Researcher: The target is flavodoxin from Inconstantimicrobium porci: MRCHMKKICIIYWSCGGAVETLAKEMKKTAESLGESVLMKNVQDAEMVDVSDAEVIVLGSPSMNDGMIEQYDMEPFVDNLKNLKNKDKQVILYGTCAFSEDDFLDVWEKRLTDYGFNVVGKIAIKDSGSEEEIRMCRNIIGENC

The starting nanobody, numbered sequentially like the target, is: EVQLVESGGGLVQAGGSLRLSCVASGIIIENYIMAWYRQPPGNERDWVATIKPSGTRYADSVKGRFTVSRDNAKNTLYLQMNSLEPEDTATYYCWDLYYDIWGQGTLVTVSS

Modelled complex:
């Protein structure tokens, strides 16, 4: 029996850039595969959105100092450490700010230390190229 | 270039069976996530089944009646349709997730 849960929750920070475009592509892909998806800008997201899902996709651009977006995404991610059920698969993605930007590796370590299982990372270096779009489709497909 | 070509559609009596084929070129289907869809006359495309290297999933409306499989040596995806009902009448499409490429479709008509 299907519960009222969304299988996949996509939470991102963006103002119409590549991070949002890829969130939409991943949502479309998951729905094409018959999965229920919740997609929210992080400003609208709540902890229950994460708690109710099996797969969590988090997206942020890297800021100039190699950190995730600091005003909305950072506090949301900080609050994830308090989530009771961390038996979830996490996918991280986002746009790199510079060459050799390792912000997704730092983000992965942080979420792993919180107790989450990070199953994928997609560093966007070419403004959402066709190949980067395909990588996003594939990682969603693998984890649905 | 990636191409998918469906075949095997036709007219079949209710309760009958039919096997659809989707021949792929430009990809080695063994490594790809692929799906079958159908579009009933005058309606939107509906998801039917997905095949991944790790397993298969089916829409509730076809579970137990339809089976997706692949023959890697022939680079071909199959949809075995059993216990067909008039509601299964549709154009059936093969889809590749990675490239987001569709075949041209093959028509299945189930008569009572």
């Amino acid at each position: 029996m299907r519960c009222h849960m969304k299988k996949i929750c996509i939470i991102y920070w963006s103002c119409g850039g590549a991070v949002e475009t890829l969130a939409k592509e991943m949502k479309k892909t998951a729905e094409s595969l018959g999965e229920s998806v919740l997609m929210k800008n992080v400003q609208d997201a709540e902890m229950v959105d994460v708690s109710d899902a099996e797969v969590i996709v988090l997206g942020s651009p890297s800021m100039n100092d190699g950190m995730i977006e600091q005003y909305d995404m950072e506090p949301f991610v900080d609050n994830l450490k308090n989530l009771k059920n961390k038996d979830k698969q996490v996918i991280l993605y986002g746009t790199c700010a510079f060459s050799e930007d390792d912000f997704l590796d730092v983000w992965e370590k942080r979420l792993t230390d919180y107790g989450f299982n990070v199953v994928g990372k997609i560093a966007i270096k070419d403004s959402g190229s066709e190949e980067e779009i395909r990588m996003c489709r594939n990682i969603i497909g693998e984890n649905c | 270039e990636v191409q998918l070509v469906e075949s095997g559609g036709g007219l079949v009596q209710a309760g009958g069976s039919l096997r659809l084929s989707c021949v792929a070129s430009g990809i080695i289907i063994e490594n790809y996530i692929m799906a079958w869809y159908r579009q009933p006359p005058g309606n939107e495309r509906d998801w039917v089944a997905t095949i991944k290297p790790s397993g298969t999933r089916y829409a509730d409306s076809v579970k137990g009646r339809f089976t997706v499989s692949r023959d890697n040596a022939k680079n071909t995806l199959y949809l075995q349709m059993n216990s067909l009902e008039p509601e299964d009448t549709a154009t059936y499409y093969c889809w590749d997730l990675y490239y987001d490429i569709w075949g041209q479709g093959t028509l299945v008509t189930v008569s009572s």

Modeller: Every structure and outcome here is predicted, and none rests on a binding measurement.

Researcher: What is your verdict on Y99→M in the binder's CDR3: a help, a hindrance, or neither?

Modeller: A predicted hindrance, so the starting sequence remains the working design. Methionine rests against target R134 as tyrosine does, and binder R57 gains a hydrogen bond to the backbone of target G34. A flat aromatic ring may suit arginine better than a flexible chain.

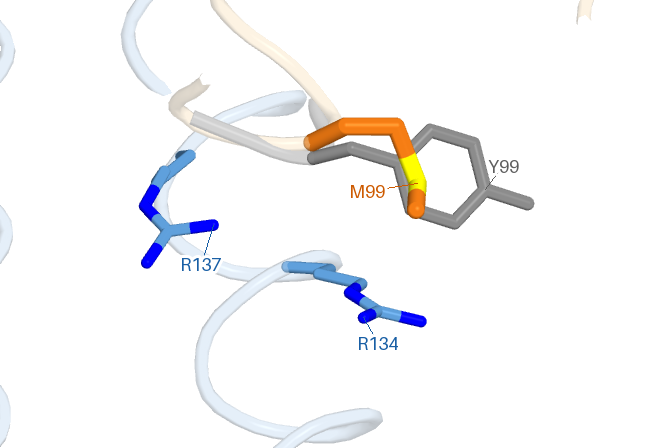
Y99→M beside target R134 and R137, with the old side chain gray, the new one orange and target residues blue. In every panel, a dashed line is a polar contact in that particular model; a bond that most other predictions lack is treated as absent in the text.

Researcher: Does Y99→L undermine what the working design does well?

Modeller: Yes, modelled binding weakens, and Y99 stays. Leucine also meets target R134, and the same extra bond to target G34 appears. Both nonaromatic replacements fall short, suggesting that hydrophobic contact alone is not enough here.

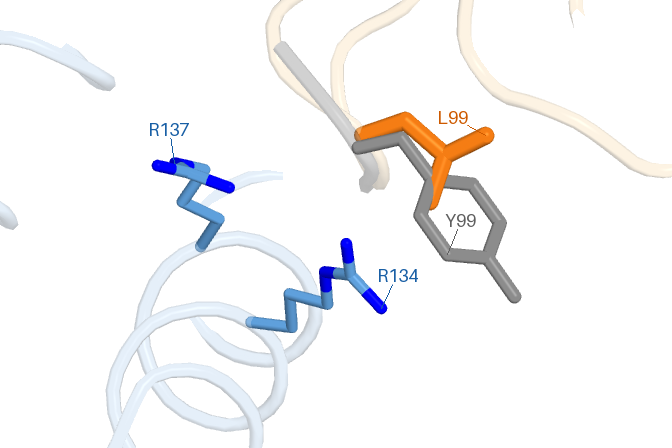
Y99→L beside target R134 and R137.

Researcher: Which way do I33→L in CDR1 and D100→E in CDR3 shift affinity?

Modeller: Sharply downward in the prediction, so neither is kept. Binder position 33 trades contact with target E142 for target L33 while holding target G141, and binder T50 loses touch with target L33. The longer glutamate forms a salt bridge with target R137, which aspartate only grazes. That bridge does not rescue the pair, though either replacement could be responsible.

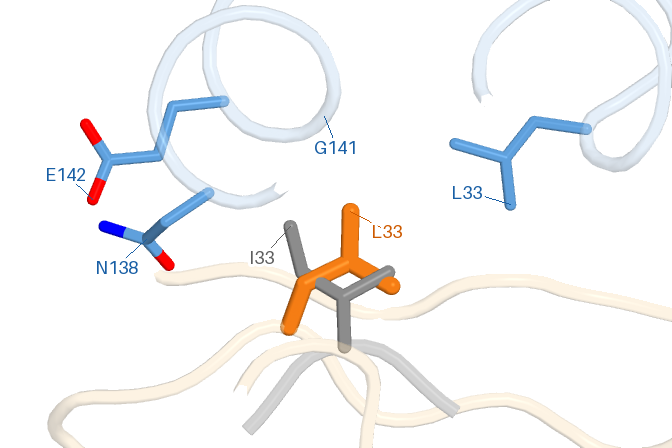
I33→L near target L33, N138, G141 and E142.

Researcher: Do I33→M and Y98→F, in CDR3, help or hinder?

Modeller: They are predicted to hinder badly and are dropped. No reliable binding arrangement emerges, so I can only describe what is at stake. Binder I33 lies against target G141 and E142, while binder Y98 hydrogen-bonds to target E131 and rests on R134 and N138. Phenylalanine lacks the hydroxyl for that bond.

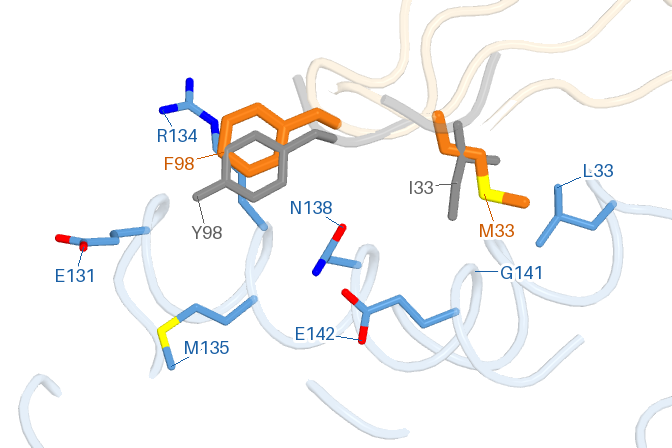
Y98→F and I33→M near target E131, R134, N138, G141 and E142.

Researcher: Does L97→V in CDR3 undermine the working design?

Modeller: No, it improves predicted binding and becomes the working design. Valine gives up target T29 but keeps target L33 and R137. Elsewhere, binder I33, K52 and R57 gain contact with target N138, E142 and E35, respectively. The shorter hydrophobic side chain may let neighboring loops settle closer.

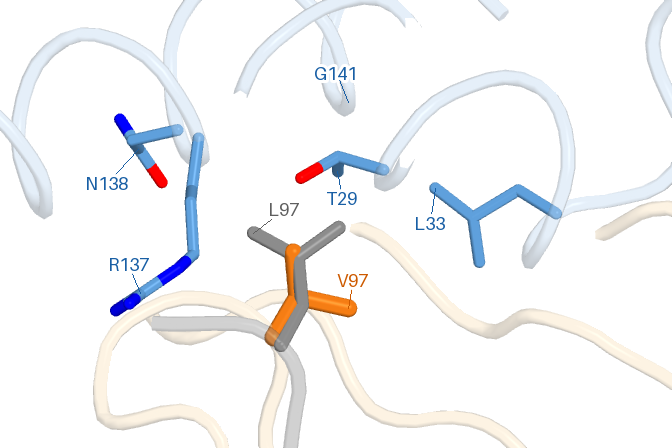
L97→V among target T29, L33 and R137.

Researcher: Where does affinity go with I33→V and Y98→F?

Modeller: Likely downward, so we keep I33 and Y98. The smaller valine loses target N138. Phenylalanine preserves the contacts with target R134 and N138 and the backbone bond involving R137, but loses the bond to E131. Binder K52 also loses its bond to the target's E142 backbone. Any of these losses could contribute.

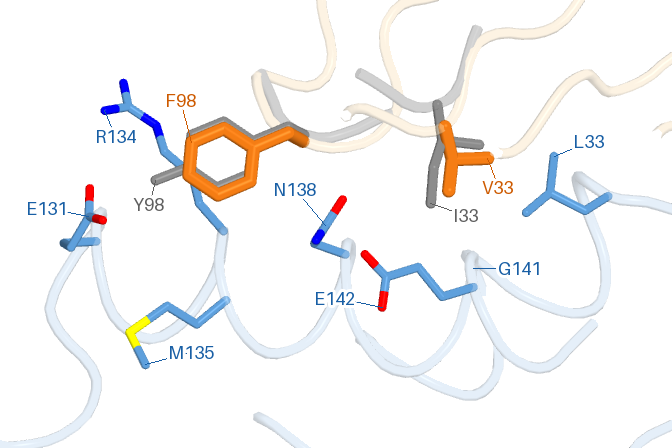
Y98→F and I33→V near target E131, R134, N138, G141 and E142.

Researcher: What is your verdict on I29→V in CDR1 with D100→W?

Modeller: A predicted help, and both join the working design. Binder position 29 has no lasting target contact either way. Aspartate at 100 touches target R137 but sits near target E25, another negative charge. Tryptophan removes that pairing and spreads across target K28, T29 and R137, whose side chains offer carbon surfaces for a broad ring. It is the likelier contributor, although no variant isolates it.

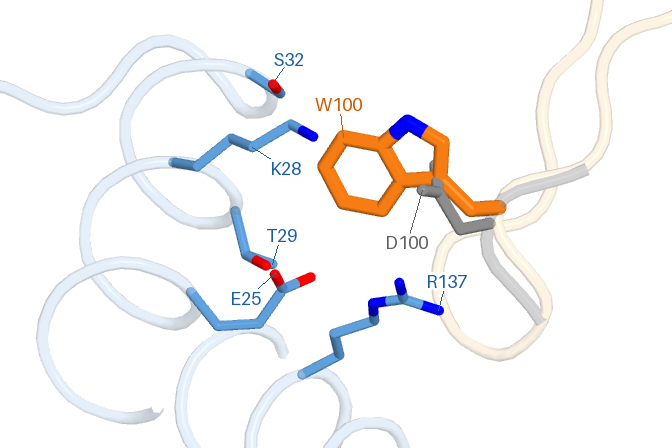
D100→W near target E25, K28, T29 and R137.

Researcher: Do Y98→H and Y99→H undermine that design?

Modeller: Yes, severely in the prediction, and both tyrosines stay. Binder H98 retains the contacts with target R134, R137 and N138, even adding a hydrogen bond to N138, but H99 only brushes target R134 and R137. The smaller, more polar rings may cover this helix less well.

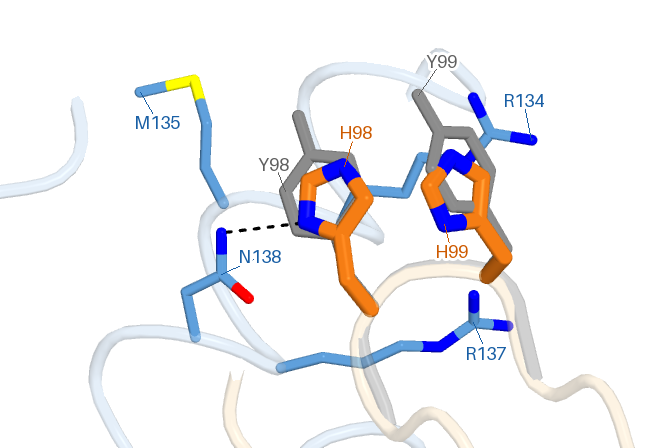
Y98→H and Y99→H beside target R134, R137 and N138.

Researcher: Which direction do you predict for A35→Q in CDR1 with Y98→R?

Modeller: Steeply downward, with no dependable modelled complex, so neither is retained. Alanine only skims target L33, and glutamine adds polar bulk beside it. Arginine at 98 would bring positive charge near target R134. Crowding and repulsion are both plausible.

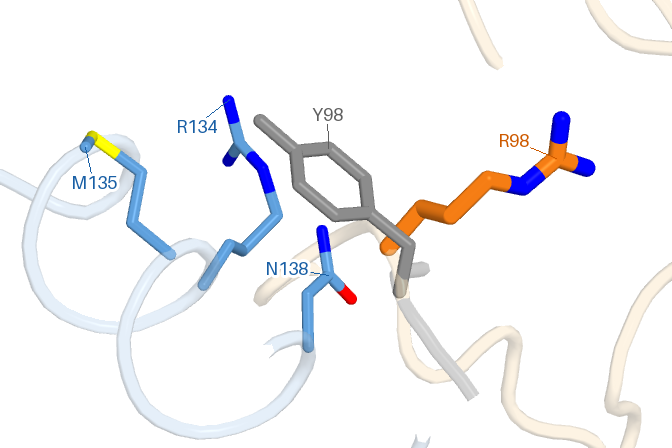
Y98→R near target R134, M135 and N138.

Researcher: Are K52→P and R57→V, both in CDR2, a help or a hindrance?

Modeller: A large predicted hindrance, and both are discarded. Binder K52 hydrogen-bonds to the backbone of target E142 and C144. Binder R57 bonds to the target's L33 backbone and forms a salt bridge with its E35. Neither proline nor valine has a side chain capable of those interactions, which may explain why the variant finds no convincing placement.

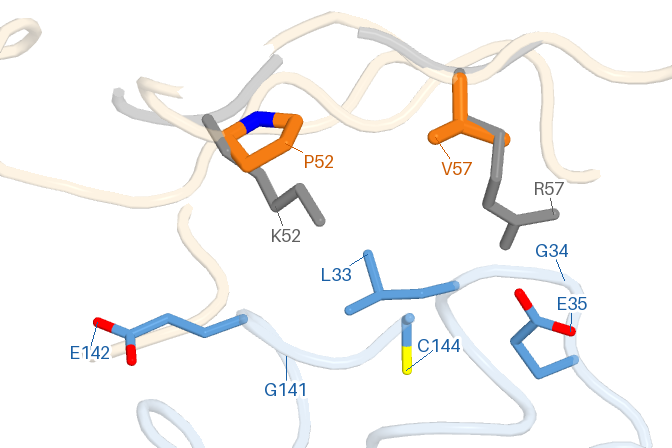
R57→V and K52→P, laid onto the earlier design's pose, near target L33, E35, E142 and C144.

Researcher: Do Y58→T in CDR2 and W95→F in CDR3 undermine the working design?

Modeller: No, they build on its predicted binding, and both are carried forward. Binder position 58 makes no consistent target contact before or after. Phenylalanine gives up tryptophan's contacts with target S32 and L33, and binder T50 also leaves target L33, while framework Y37 gains another hydrogen bond to target S32. Less bulk might let Y37 sit better, but the contacts do not clearly explain the gain.

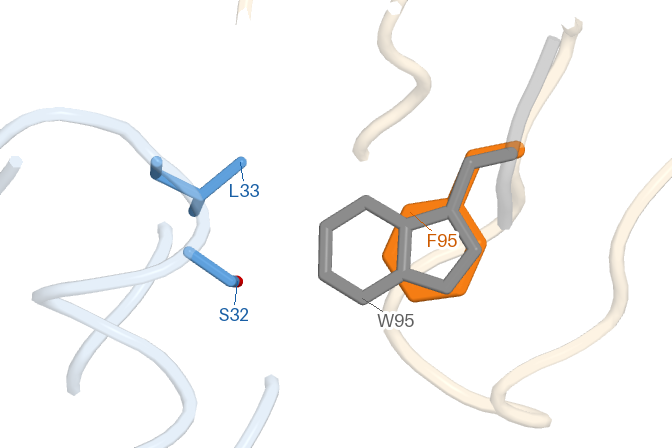
W95→F near target S32 and L33.

Researcher: How do V97→D and Y99→W shift affinity?

Modeller: It likely falls a long way, so the working design stands. There is no trustworthy pose to inspect. Aspartate would put a charge against hydrophobic target L33, despite nearby R137, and tryptophan would enlarge the ring facing target R134. I cannot separate their effects.

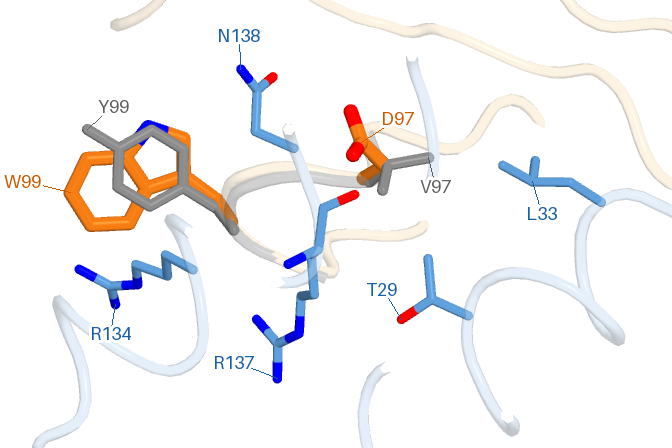
V97→D and Y99→W, laid onto the earlier design's pose, near target L33, R134 and R137.

Researcher: What is your verdict on A35→M with V97→F?

Modeller: A major predicted hindrance, with no credible docking, and neither is adopted. Both enlarge binder side chains beside target L33. Overfilling that space would fit the earlier advantage of valine over leucine, but remains an inference.

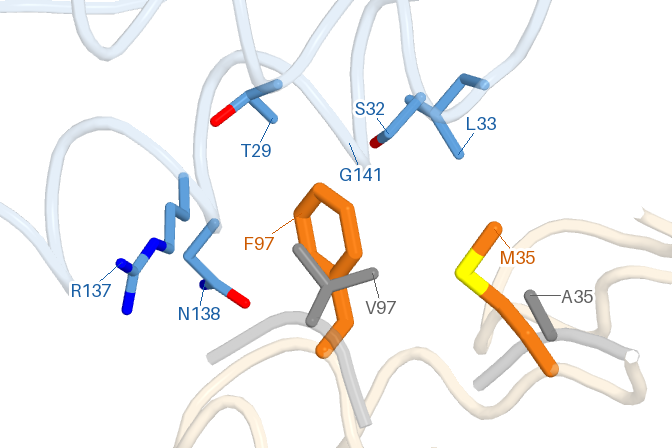
V97→F and A35→M near target T29, L33 and R137.

Researcher: Does R57→Y undermine the working design?

Modeller: Yes, predicted binding suffers greatly, so R57 stays. Tyrosine leans on target R2, abandoning the salt bridge with target E35 and the bond to the target's L33 backbone. Binder K52 also switches a backbone bond from target E142 to G141. This lone replacement suggests that arginine's charge and hydrogen bonding matter here.

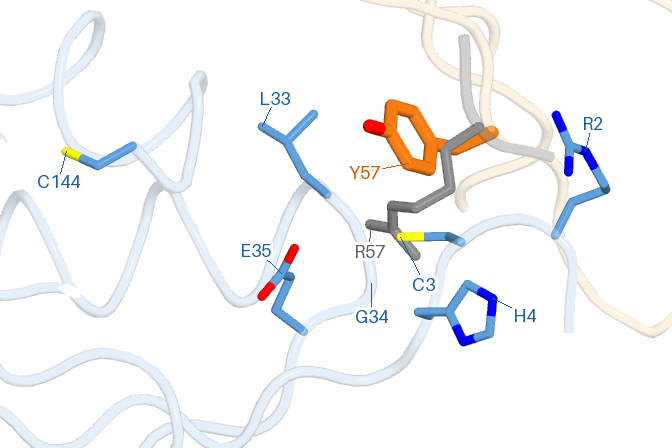
R57→Y near target R2, L33 and E35.

Researcher: Which way does affinity move with I33→Y and Y99→M?

Modeller: Far downward in the prediction, without a reliable pose, and both are set aside. Tyrosine may be too bulky where isoleucine meets target N138, G141 and E142. Methionine at 99 is already unfavorable alone in the starting design, so it may share the blame.

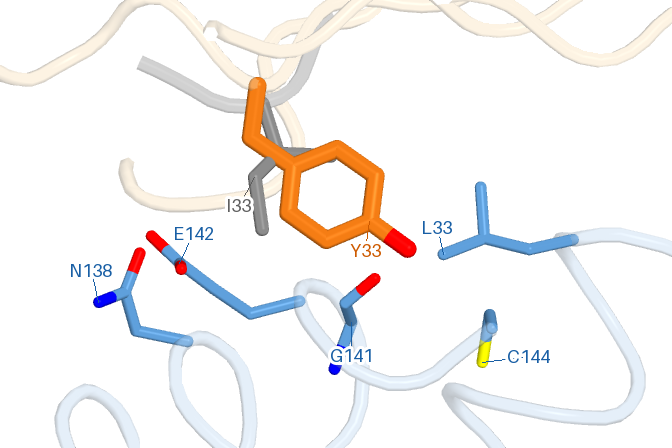
I33→Y, laid onto the earlier design's pose, near target N138, G141 and E142.

Researcher: Which design is best overall?

Modeller: The one carrying I29→V, Y58→T, W95→F, L97→V and D100→W. Its predicted binding is far better than the start's, and its interface is modelled with confidence.

Its sequence is: EVQLVESGGGLVQAGGSLRLSCVASGIIVENYIMAWYRQPPGNERDWVATIKPSGTRTADSVKGRFTVSRDNAKNTLYLQMNSLEPEDTATYYCFDVYYWIWGQGTLVTVSS

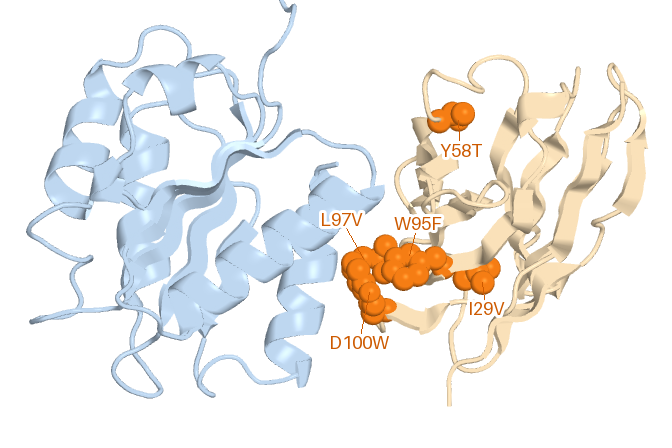
The final complex, with the target pale blue, the binder pale orange and side chains that differ from the start as orange spheres.

Researcher: What does this target want from a binder?

Modeller: The predictions favor covering two helical stretches of the target, K28 to L33 and E131 to E142, with polar anchors at their ends. In the binder, that means compact, hydrophobic V97 against target L33 and R137, tyrosines at 98 and 99 along target R134, and broad W100 over target K28, T29 and R137. Binder I33 fits the target's N138 to E142 stretch, while framework Y37 and W47 hold target S32 to G34. Long, positive side chains supply the anchors: binder K52 for the backbone of target E142 and C144, and binder R57 for target E35.

The clearest things to avoid are losing binder R57 and replacing Y99 with an aliphatic residue. Paired replacements also argue, less directly, against bulk or charge at binder 97, larger residues at 35, and changes to I33, K52 or Y98.